The target is the Co-chaperone DjlA N-terminal domain-containing protein from Alphaproteobacteria.

Target sequence: MPSPVQDALIELMIVAASSDTTMTERELARIESLVGRLPVFEDFDMHRIAEVANACADKINGNGGFEEVVEAAIAAVPQKLQDTAYSLAVEVIASDLHTSQEELRFLEFMRDHLRLDRLTTAAIETAARARHRRLPDTLTQG

Starting nanobody binder, numbered sequentially along the chain: DVQLQASGGGSVQAGGSLRLSCVASQNIFSLYAMGWYRQVPGSQRERVALIGVDRIKYAGSVEGRFTISRDNAKNSIYLQMNNLKPEDSAVYYCRAYTTDSYWGQGTQVTVSS

Modelled complex:
């Protein structure tokens, strides 16, 4: 039986990746990488990522738009995994070179609906920014 | 595939109460978010209540009057509707937020003034 928590976490990453446009092949590969190596996804069938993505798109198009889908996904995540949920969404967004206004609004929407304090969300954001820095031009010009 | 069966609708005078039930064909309620929706003809469905693992959310128009609950042993969710108003008249649906999101058959609630 599929785990609804794992599906919900994947849905949140999918919405994060597609908040401003259709999800790209690069963004899907990034989600696959996270699902393939993080302990929260142990035993998740990788072939189901496309299934979850298609169902997510159908839900967004069918009823209430992306806000209802995101609220339901967050509601399926237990309190002890809400920092994980936020971290995954931030990771997907932070690995893009340019964070869009839509992506920033999505993270704000998540913060408004998750039960996380500002120290925790700020720490997650800061850590993601640190991991995704590129070398400065002065260090690559030799 | 999840099959959902909603029941408990009926006619009631304004100020009255009704309790809706939704039974799932599979034991999924402990693992998924579930919701109650309502729809009047010609309008989009409106979510009135959401119940998840650790949280419950209500539409502003029903907050304080409606209570969603879950009984995992019976694979059921409920919607207790108190202080009903004519504008609460609608077909009510339950929904499971599974990967293949499924709607129950609706149950009619009619509130007369």
């Amino acid at each position: 039986m599929p785990s609804p928590v794992q599906d919900a976490l994947i849905e949140l990453m999918i919405v994060a990746a597609s908040s401003d446009t259709t999800m790209t092949e690069r963004e899907l590969a990034r989600i696959e990488s996270l699902v393939g190596r993080l302990p929260v996804f142990e035993d998740f069938d990788m072939h189901r990522i496309a299934e979850v993505a298609n169902a997510c798109a159908d839900k967004i198009n069918g009823n209430g738009g992306f806000e209802e889908v995101v609220e339901a996904a967050i509601a399926a995540v237990p309190q002890k995994l809400q920092d994980t949920a936020y971290s995954l969404a931030v990771e997907v967004i932070a690995s893009d070179l340019h964070t869009s206004q839509e992506e920033l609004r999505f993270l704000e929407f998540m913060r408004d609906h998750l039960r996380l304090d500002r120290l925790t969300t700020a720490a997650i954001e800061t850590a993601a920014r640190a991991r995704h820095r590129r070398l400065p031009d002065t260090l690559t010009q030799g | 595939d999840v099959q959902l069966q909603a029941s408990g609708g009926g006619s009631v005078q304004a100020g009255g109460s009704l309790r809706l039930s939704c039974v799932a064909s599979q034991n999924i309620f402990s693992l998924y978010a579930m919701g109650w929706y309502r729809q009047v003809p010609g309008s989009q469905r409106e979510r009135v209540a959401l119940i998840g693992v650790d949280r419950i959310k209500y539409a502003g128009s029903v907050e304080g009057r409606f209570t969603i609950s879950r009984d995992n042993a019976k694979n059921s969710i409920y919607l207790q509707m108190n202080n009903l108003k004519p504008e609460d008249s609608a077909v009510y649906y339950c929904r499971a937020y599974t990967t293949d999101s499924y709607w129950g058959q609706g149950t009619q609630v009619t509130v007369s003034s």

All structures and binding outcomes here are computed predictions, not measurements.

## Round 1: S30→D

Suppose a colleague expects S30→D, in the binder's CDR1, to weaken binding. Does the model agree?

Prediction: No, it binds more strongly than the starting design and becomes the current lead.

S30 has no stable contact, and D30 only grazes target P4. Elsewhere, binder Y32 settles against target D7, A8 and E11, and binder D100 no longer sits near the like-charged target E51. Binder R47 loses its contact with target E68, and binder T99 its hydrogen bond to target D7. The benefit is probably indirect.

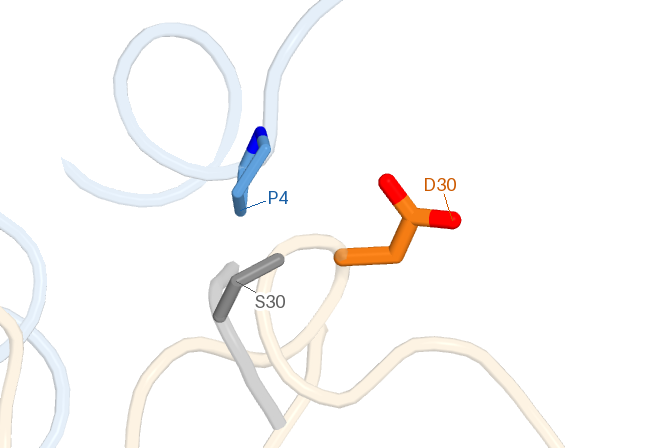
S30→D near target P4, with the old binder laid onto the new pose; in close-ups the old side chain is gray, the new one orange and target residues blue. These views use one predicted model apiece and draw its polar contacts as dashes; the text counts only contacts that most of the models share.

## Round 2: Y32→K

Should we expect Y32→K, also in CDR1, to leave binding intact or change it?

Prediction: Change it, much for the worse. The current lead stays.

The tyrosine lies against target P4, D7, A8, E11, A72, A73 and A76. With lysine, the model cannot place the binder reliably. Despite the nearby acids, this patch is mostly proline and alanine, and probably resists burying a charge.

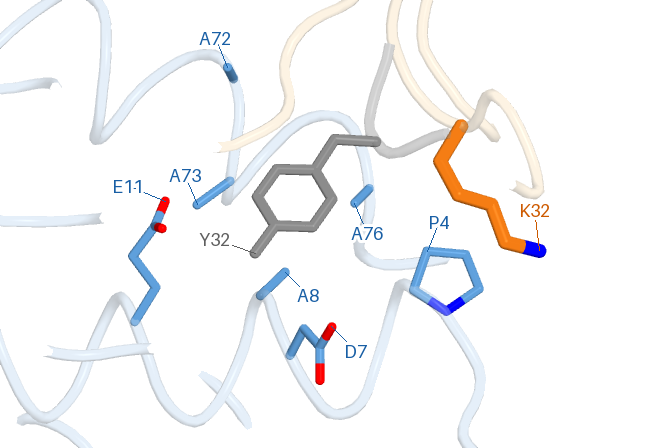
Y32→K laid onto the earlier pose, among target P4, D7, A8, E11, A72, A73 and A76.

## Round 3: R55→Q and T99→V

How would you label R55→Q in CDR2 with T99→V in CDR3: gain, loss or neutral?

Prediction: Gain. Both replacements are carried forward.

R55 hydrogen-bonds to the backbone of target H113 but sits near the like-charged target R115. Neutral Q55 only brushes target I74, Q82 and H113. V99 keeps threonine's contact with target D7 and backbone hydrogen bond to target K59, and adds nonpolar contact with target V52. Less repulsion or better packing could outweigh losing the binder's Y32 contact with target E11 and K57 salt bridge to target E71.

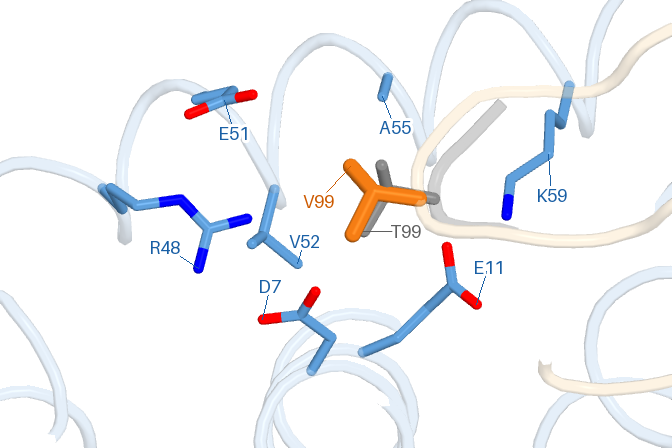
T99→V with target D7, E11, R48, E51, V52, A55 and K59.

## Round 4: D100→Y

Gain, loss or no change from D100→Y in CDR3?

Prediction: Gain. This variant becomes the current lead.

The aspartate hardly reaches target A55 and K59. Tyrosine rests against target E51 and A55 and hydrogen-bonds to E51, so a neutral donor seems to suit this acidic neighbor. Binder Y32 also gains a hydrogen bond to target E11, while binder S101 slips off target K59.

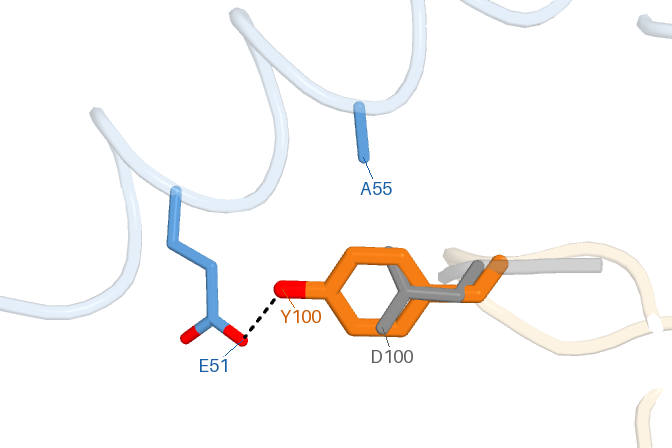
D100→Y beside target E51 and A55.

## Round 5: Y32→K and Y97→L

How does Y32→K, together with Y97→L in CDR3, compare with the current lead in affinity?

Prediction: It falls far short and is dropped.

In the lead, Y32 covers its patch and hydrogen-bonds to target E11 and the backbone of D7 and A8, while Y97 leans on target A72. The variant finds no dependable pose. Lysine alone was enough for that in round 2, so we learn little about L97.

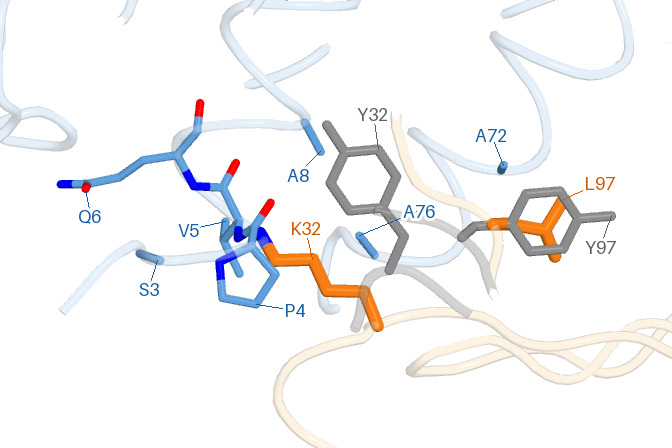
Y32→K and Y97→L laid onto the earlier pose, with target S3, P4, V5, Q6, A8, A72 and A76.

## Round 6: G52→W and R95→K

Is binding lower or higher after G52→W in CDR2 and R95→K in CDR3?

Prediction: Much lower. Neither replacement is kept.

G52 lies just within reach of target A75, and R95 forms a salt bridge with target E68. The variant's placement is uncertain. Tryptophan may not fit where glycine sits, or the shorter lysine may miss the bridge; this round cannot separate the two.

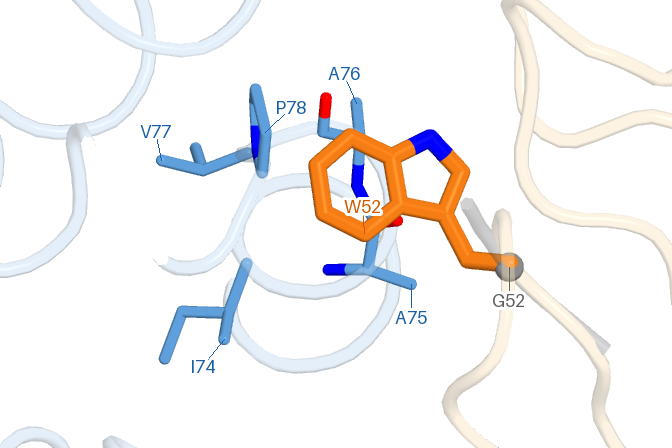
G52→W laid onto the earlier pose, beside target I74, A75, A76, V77 and P78.

## Round 7: D54→N and Q55→E

Your colleague thinks D54→N with Q55→E, both in CDR2, will bind more poorly. Is that borne out?

Prediction: Yes, by a wide margin. The current lead stands.

D54 hydrogen-bonds to the backbone of target Q79; N54 still touches Q79 but bonds to the backbone of target V77 instead. E55, like Q55, makes only glancing contacts, now including the acidic target E71. Binder Y32 loses its bond to target E11, and binder V53 its contact with V77. A shifted loop or charge repulsion could be responsible.

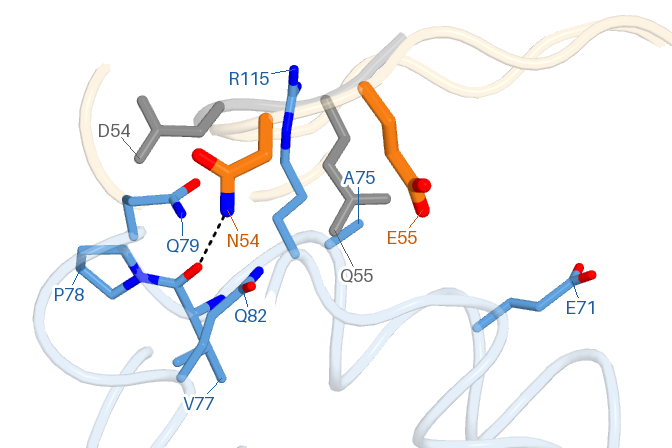
D54→N and Q55→E with target E71, A75, V77, P78, Q79, Q82 and R115.

## Round 8: V53→P

Will V53→P in CDR2 preserve binding or alter it?

Prediction: Alter it, for the worse. Valine stays.

V53 makes a backbone-to-backbone hydrogen bond with target A75 and nestles against target A76, V77 and P78. Proline, which has no backbone NH to donate, only skims A75 and A76. Losing both bond and packing likely costs more than binder L50 gains by meeting target E71.

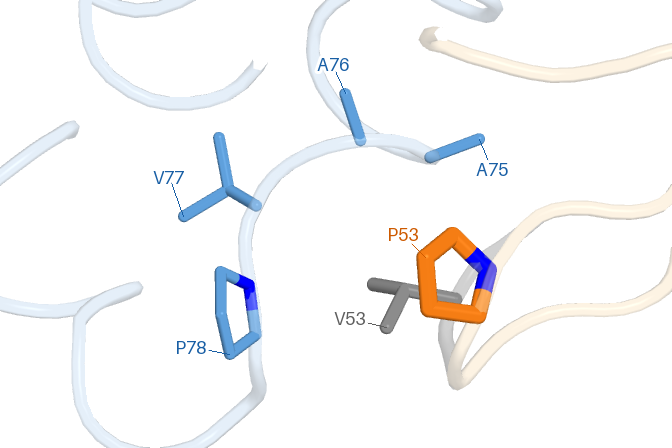
V53→P beside target A75, A76, V77 and P78.

## Round 9: Y32→F

Which label fits Y32→F in CDR1: gain, loss or neutral?

Prediction: Neutral. The current lead keeps its tyrosine.

Phenylalanine covers the same target residues, P4, D7, A8, A72, A73 and A76, without tyrosine's hydrogen bonds. Binder L50 and S101 also pick up contacts with target E71 and K59, respectively. Nonpolar packing appears to matter more here than the hydroxyl.

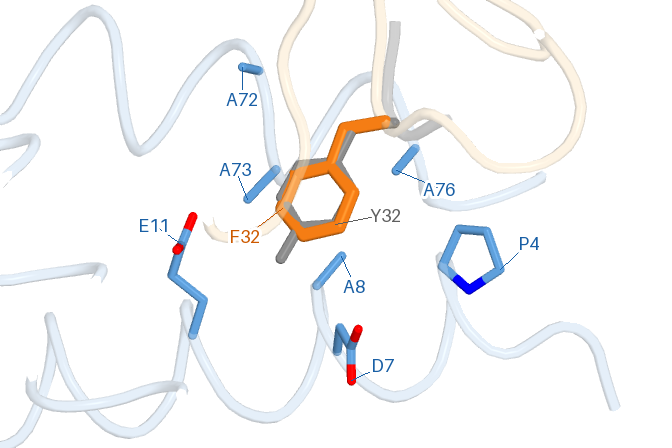
Y32→F among target P4, D7, A8, E11, A72, A73 and A76.

## Round 10: Y100→F and S101→I

Do Y100→F and S101→I in CDR3 bring a gain, a loss or no change?

Prediction: A large loss. Both are discarded.

F100 still touches target A55 but gives up tyrosine's hydrogen bond and packing with target E51. I101 presses against target K59, which serine only grazes. This hydroxyl may matter more than the one at position 32, though the isoleucine could share the blame.

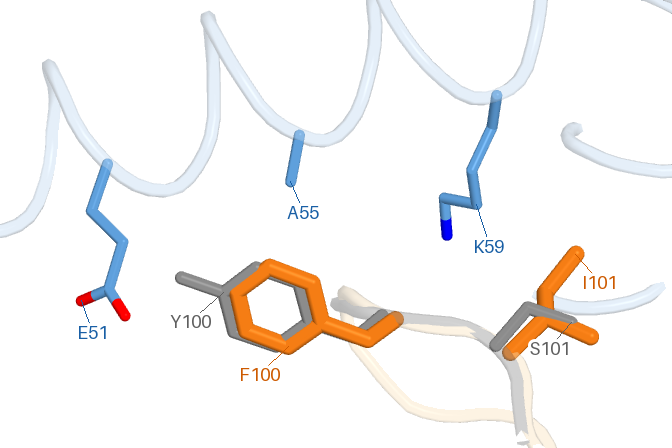
Y100→F and S101→I with target E51, A55 and K59.

## Round 11: K57→S

Where does K57→S in CDR2 stand in affinity against the current lead?

Prediction: It matches the lead closely and is not adopted.

K57 lost its salt bridge in round 3 and now only brushes target E71 and H113. Serine makes no lasting contact, while binder Q55 gains one with target R115. The lysine seems to contribute little in this design.

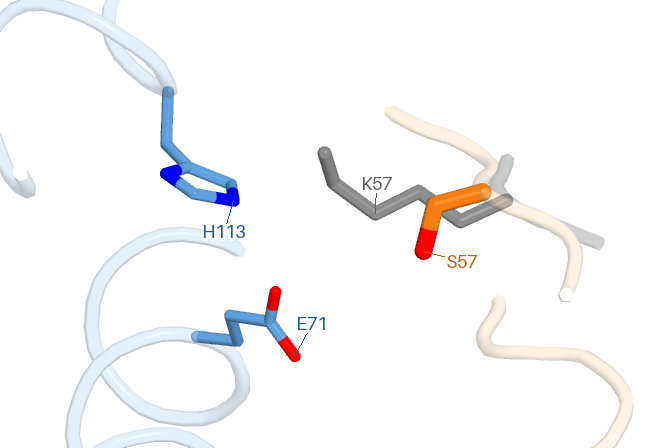
K57→S near target E71 and H113.

## Round 12: G52→F

Does binding fall or rise with G52→F in CDR2?

Prediction: It falls sharply. Glycine stays.

Glycine makes slight contact with target A75, and with phenylalanine there the model settles on no trustworthy complex. This time the replacement stands alone. Together with the tryptophan of round 6, it suggests there is no room for a ring against this target helix.

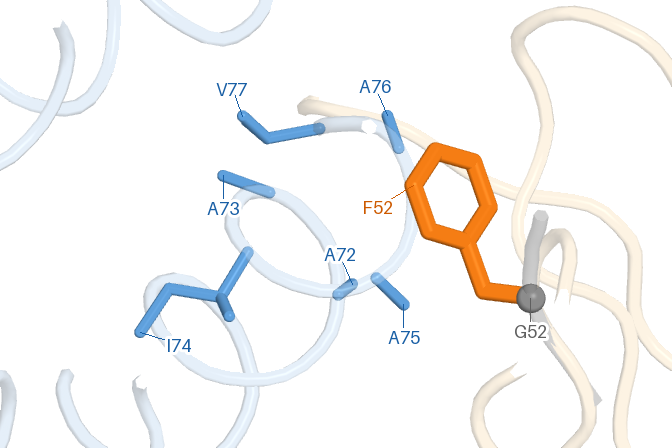
G52→F laid onto the earlier pose, beside target A72, A73, I74, A75, A76 and V77.

## Round 13: Y32→L and Y97→F

A colleague expects Y32→L in CDR1 with Y97→F in CDR3 to weaken binding. Would you agree?

Prediction: It binds more strongly, and the pair enters the current lead.

L32 gives up tyrosine's hydrogen bonds and keeps a smaller, nonpolar footprint on target P4, A8 and A76. F97 retains tyrosine's contact with target A72 and adds target E68. Binder A33, L50 and K57 now meet target A72, E71 and H113, respectively. The smaller side chains may let the surfaces fit more closely, but neither can be credited alone.

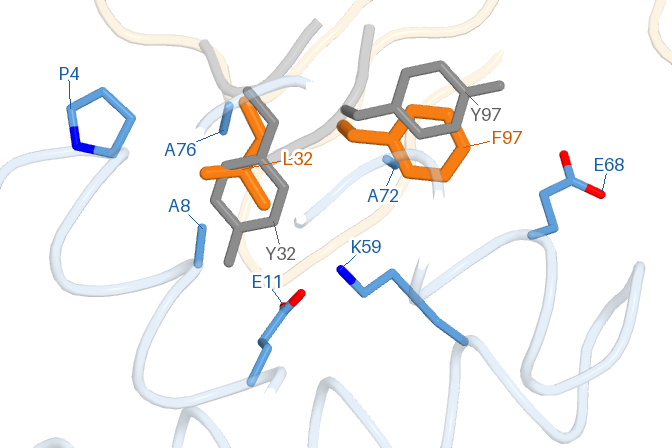
Y32→L and Y97→F with target P4, A8, E11, K59, E68, A72 and A76.

## Round 14: V53→R and T98→L

Should binding hold steady or shift with V53→R in CDR2 and T98→L in CDR3?

Prediction: It shifts far downward. The current lead is unchanged.

V53 holds target A75 through P78, and the backbone of T98 hydrogen-bonds to target K59. The variant yields no reliable arrangement. A long, charged arginine seems ill suited to valine's nonpolar site, though leucine may also disturb CDR3.

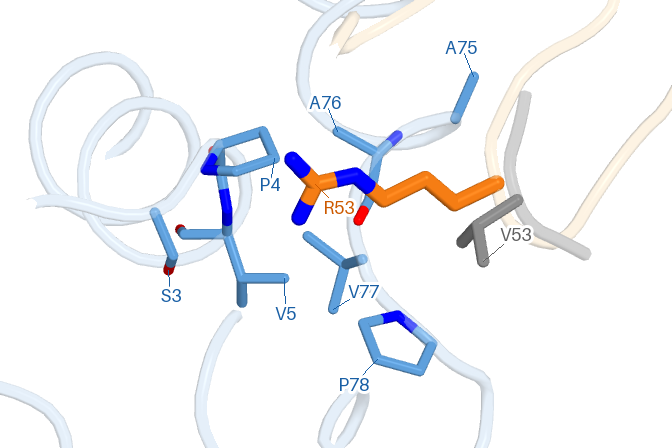
V53→R laid onto the earlier pose, with target S3, P4, V5, A75, A76, V77 and P78.

## Round 15: L32→V and R95→Q

Would you call L32→V in CDR1 with R95→Q in CDR3 a gain, a loss or neutral?

Prediction: A large loss. Neither is carried forward.

The shorter V32 keeps target P4 and A76 but loses A8. Q95 gives up arginine's salt bridge to target E68 and has no stable partner. Binder R47 moves onto E68, while binder A33 and V53 lose target A72 and V77, respectively. The missing bridge and the reduced packing are both plausible causes.

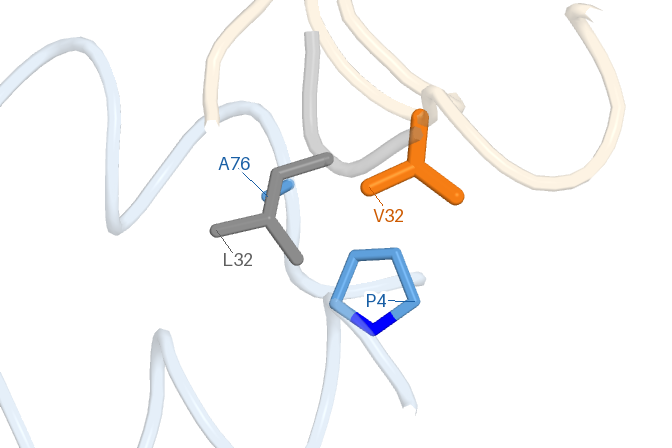
L32→V near target P4 and A76, with the old binder laid onto the new pose.

## Round 16: L50→F and Y100→I

Gain, loss or no change from L50→F in CDR2 and Y100→I in CDR3?

Prediction: A large loss. The current lead remains.

L50 rests on target E71, and Y100 engages target E51 and A55. The model cannot dock the variant with any certainty. Phenylalanine may crowd the helix, and isoleucine cannot supply tyrosine's hydrogen bond to E51, but their effects are not separable.

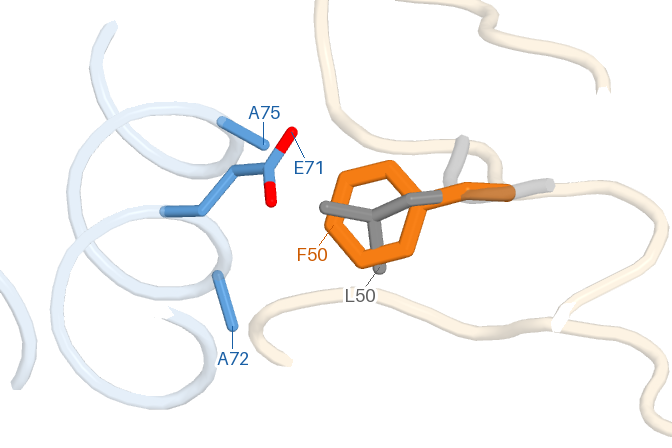
L50→F beside target E71, A72 and A75.

## What the predictions favor

The best design is the lead from round 13, carrying S30→D, Y32→L, R55→Q, Y97→F, T99→V and D100→Y. It is predicted to bind far better than the start, with a confidently modelled interface.

Final sequence: DVQLQASGGGSVQAGGSLRLSCVASQNIFDLLAMGWYRQVPGSQRERVALIGVDQIKYAGSVEGRFTISRDNAKNSIYLQMNNLKPEDSAVYYCRAFTVYSYWGQGTQVTVSS

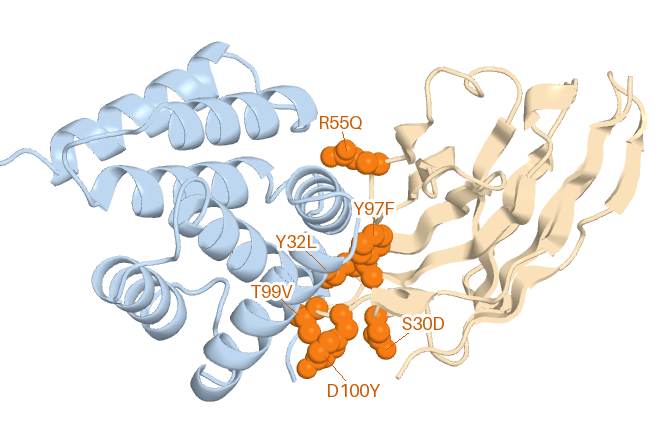
The final complex, with the target pale blue, the binder pale orange and side chains that differ from the start as orange spheres.

The predictions favor nonpolar side chains on the target's alanine- and proline-rich surface: binder L32 on P4, A8 and A76, V53 on A76 through P78, and F97 on A72. Binder V99 similarly covers target V52 and A55. Position 32 also accepts tyrosine or phenylalanine, and glycine suits the close approach at 52.

Around that core, the favored design answers the target's acids: binder R95 and Y37 meet E68, R47 meets E71, and Y100 hydrogen-bonds to E51. Further hydrogen bonds join binder V53, D54 and Q55 to the target backbone at A75, Q79 and H113, and the backbone of binder T98 and V99 to target K59. Position 57 tolerates serine as well as lysine.

The predictions argue against lysine at binder position 32, a bulky ring at 52 and proline at 53. Less certainly, since those replacements came in pairs, they discourage a charge at 53 or 55 and giving up D54, R95 or the hydroxyl of Y100.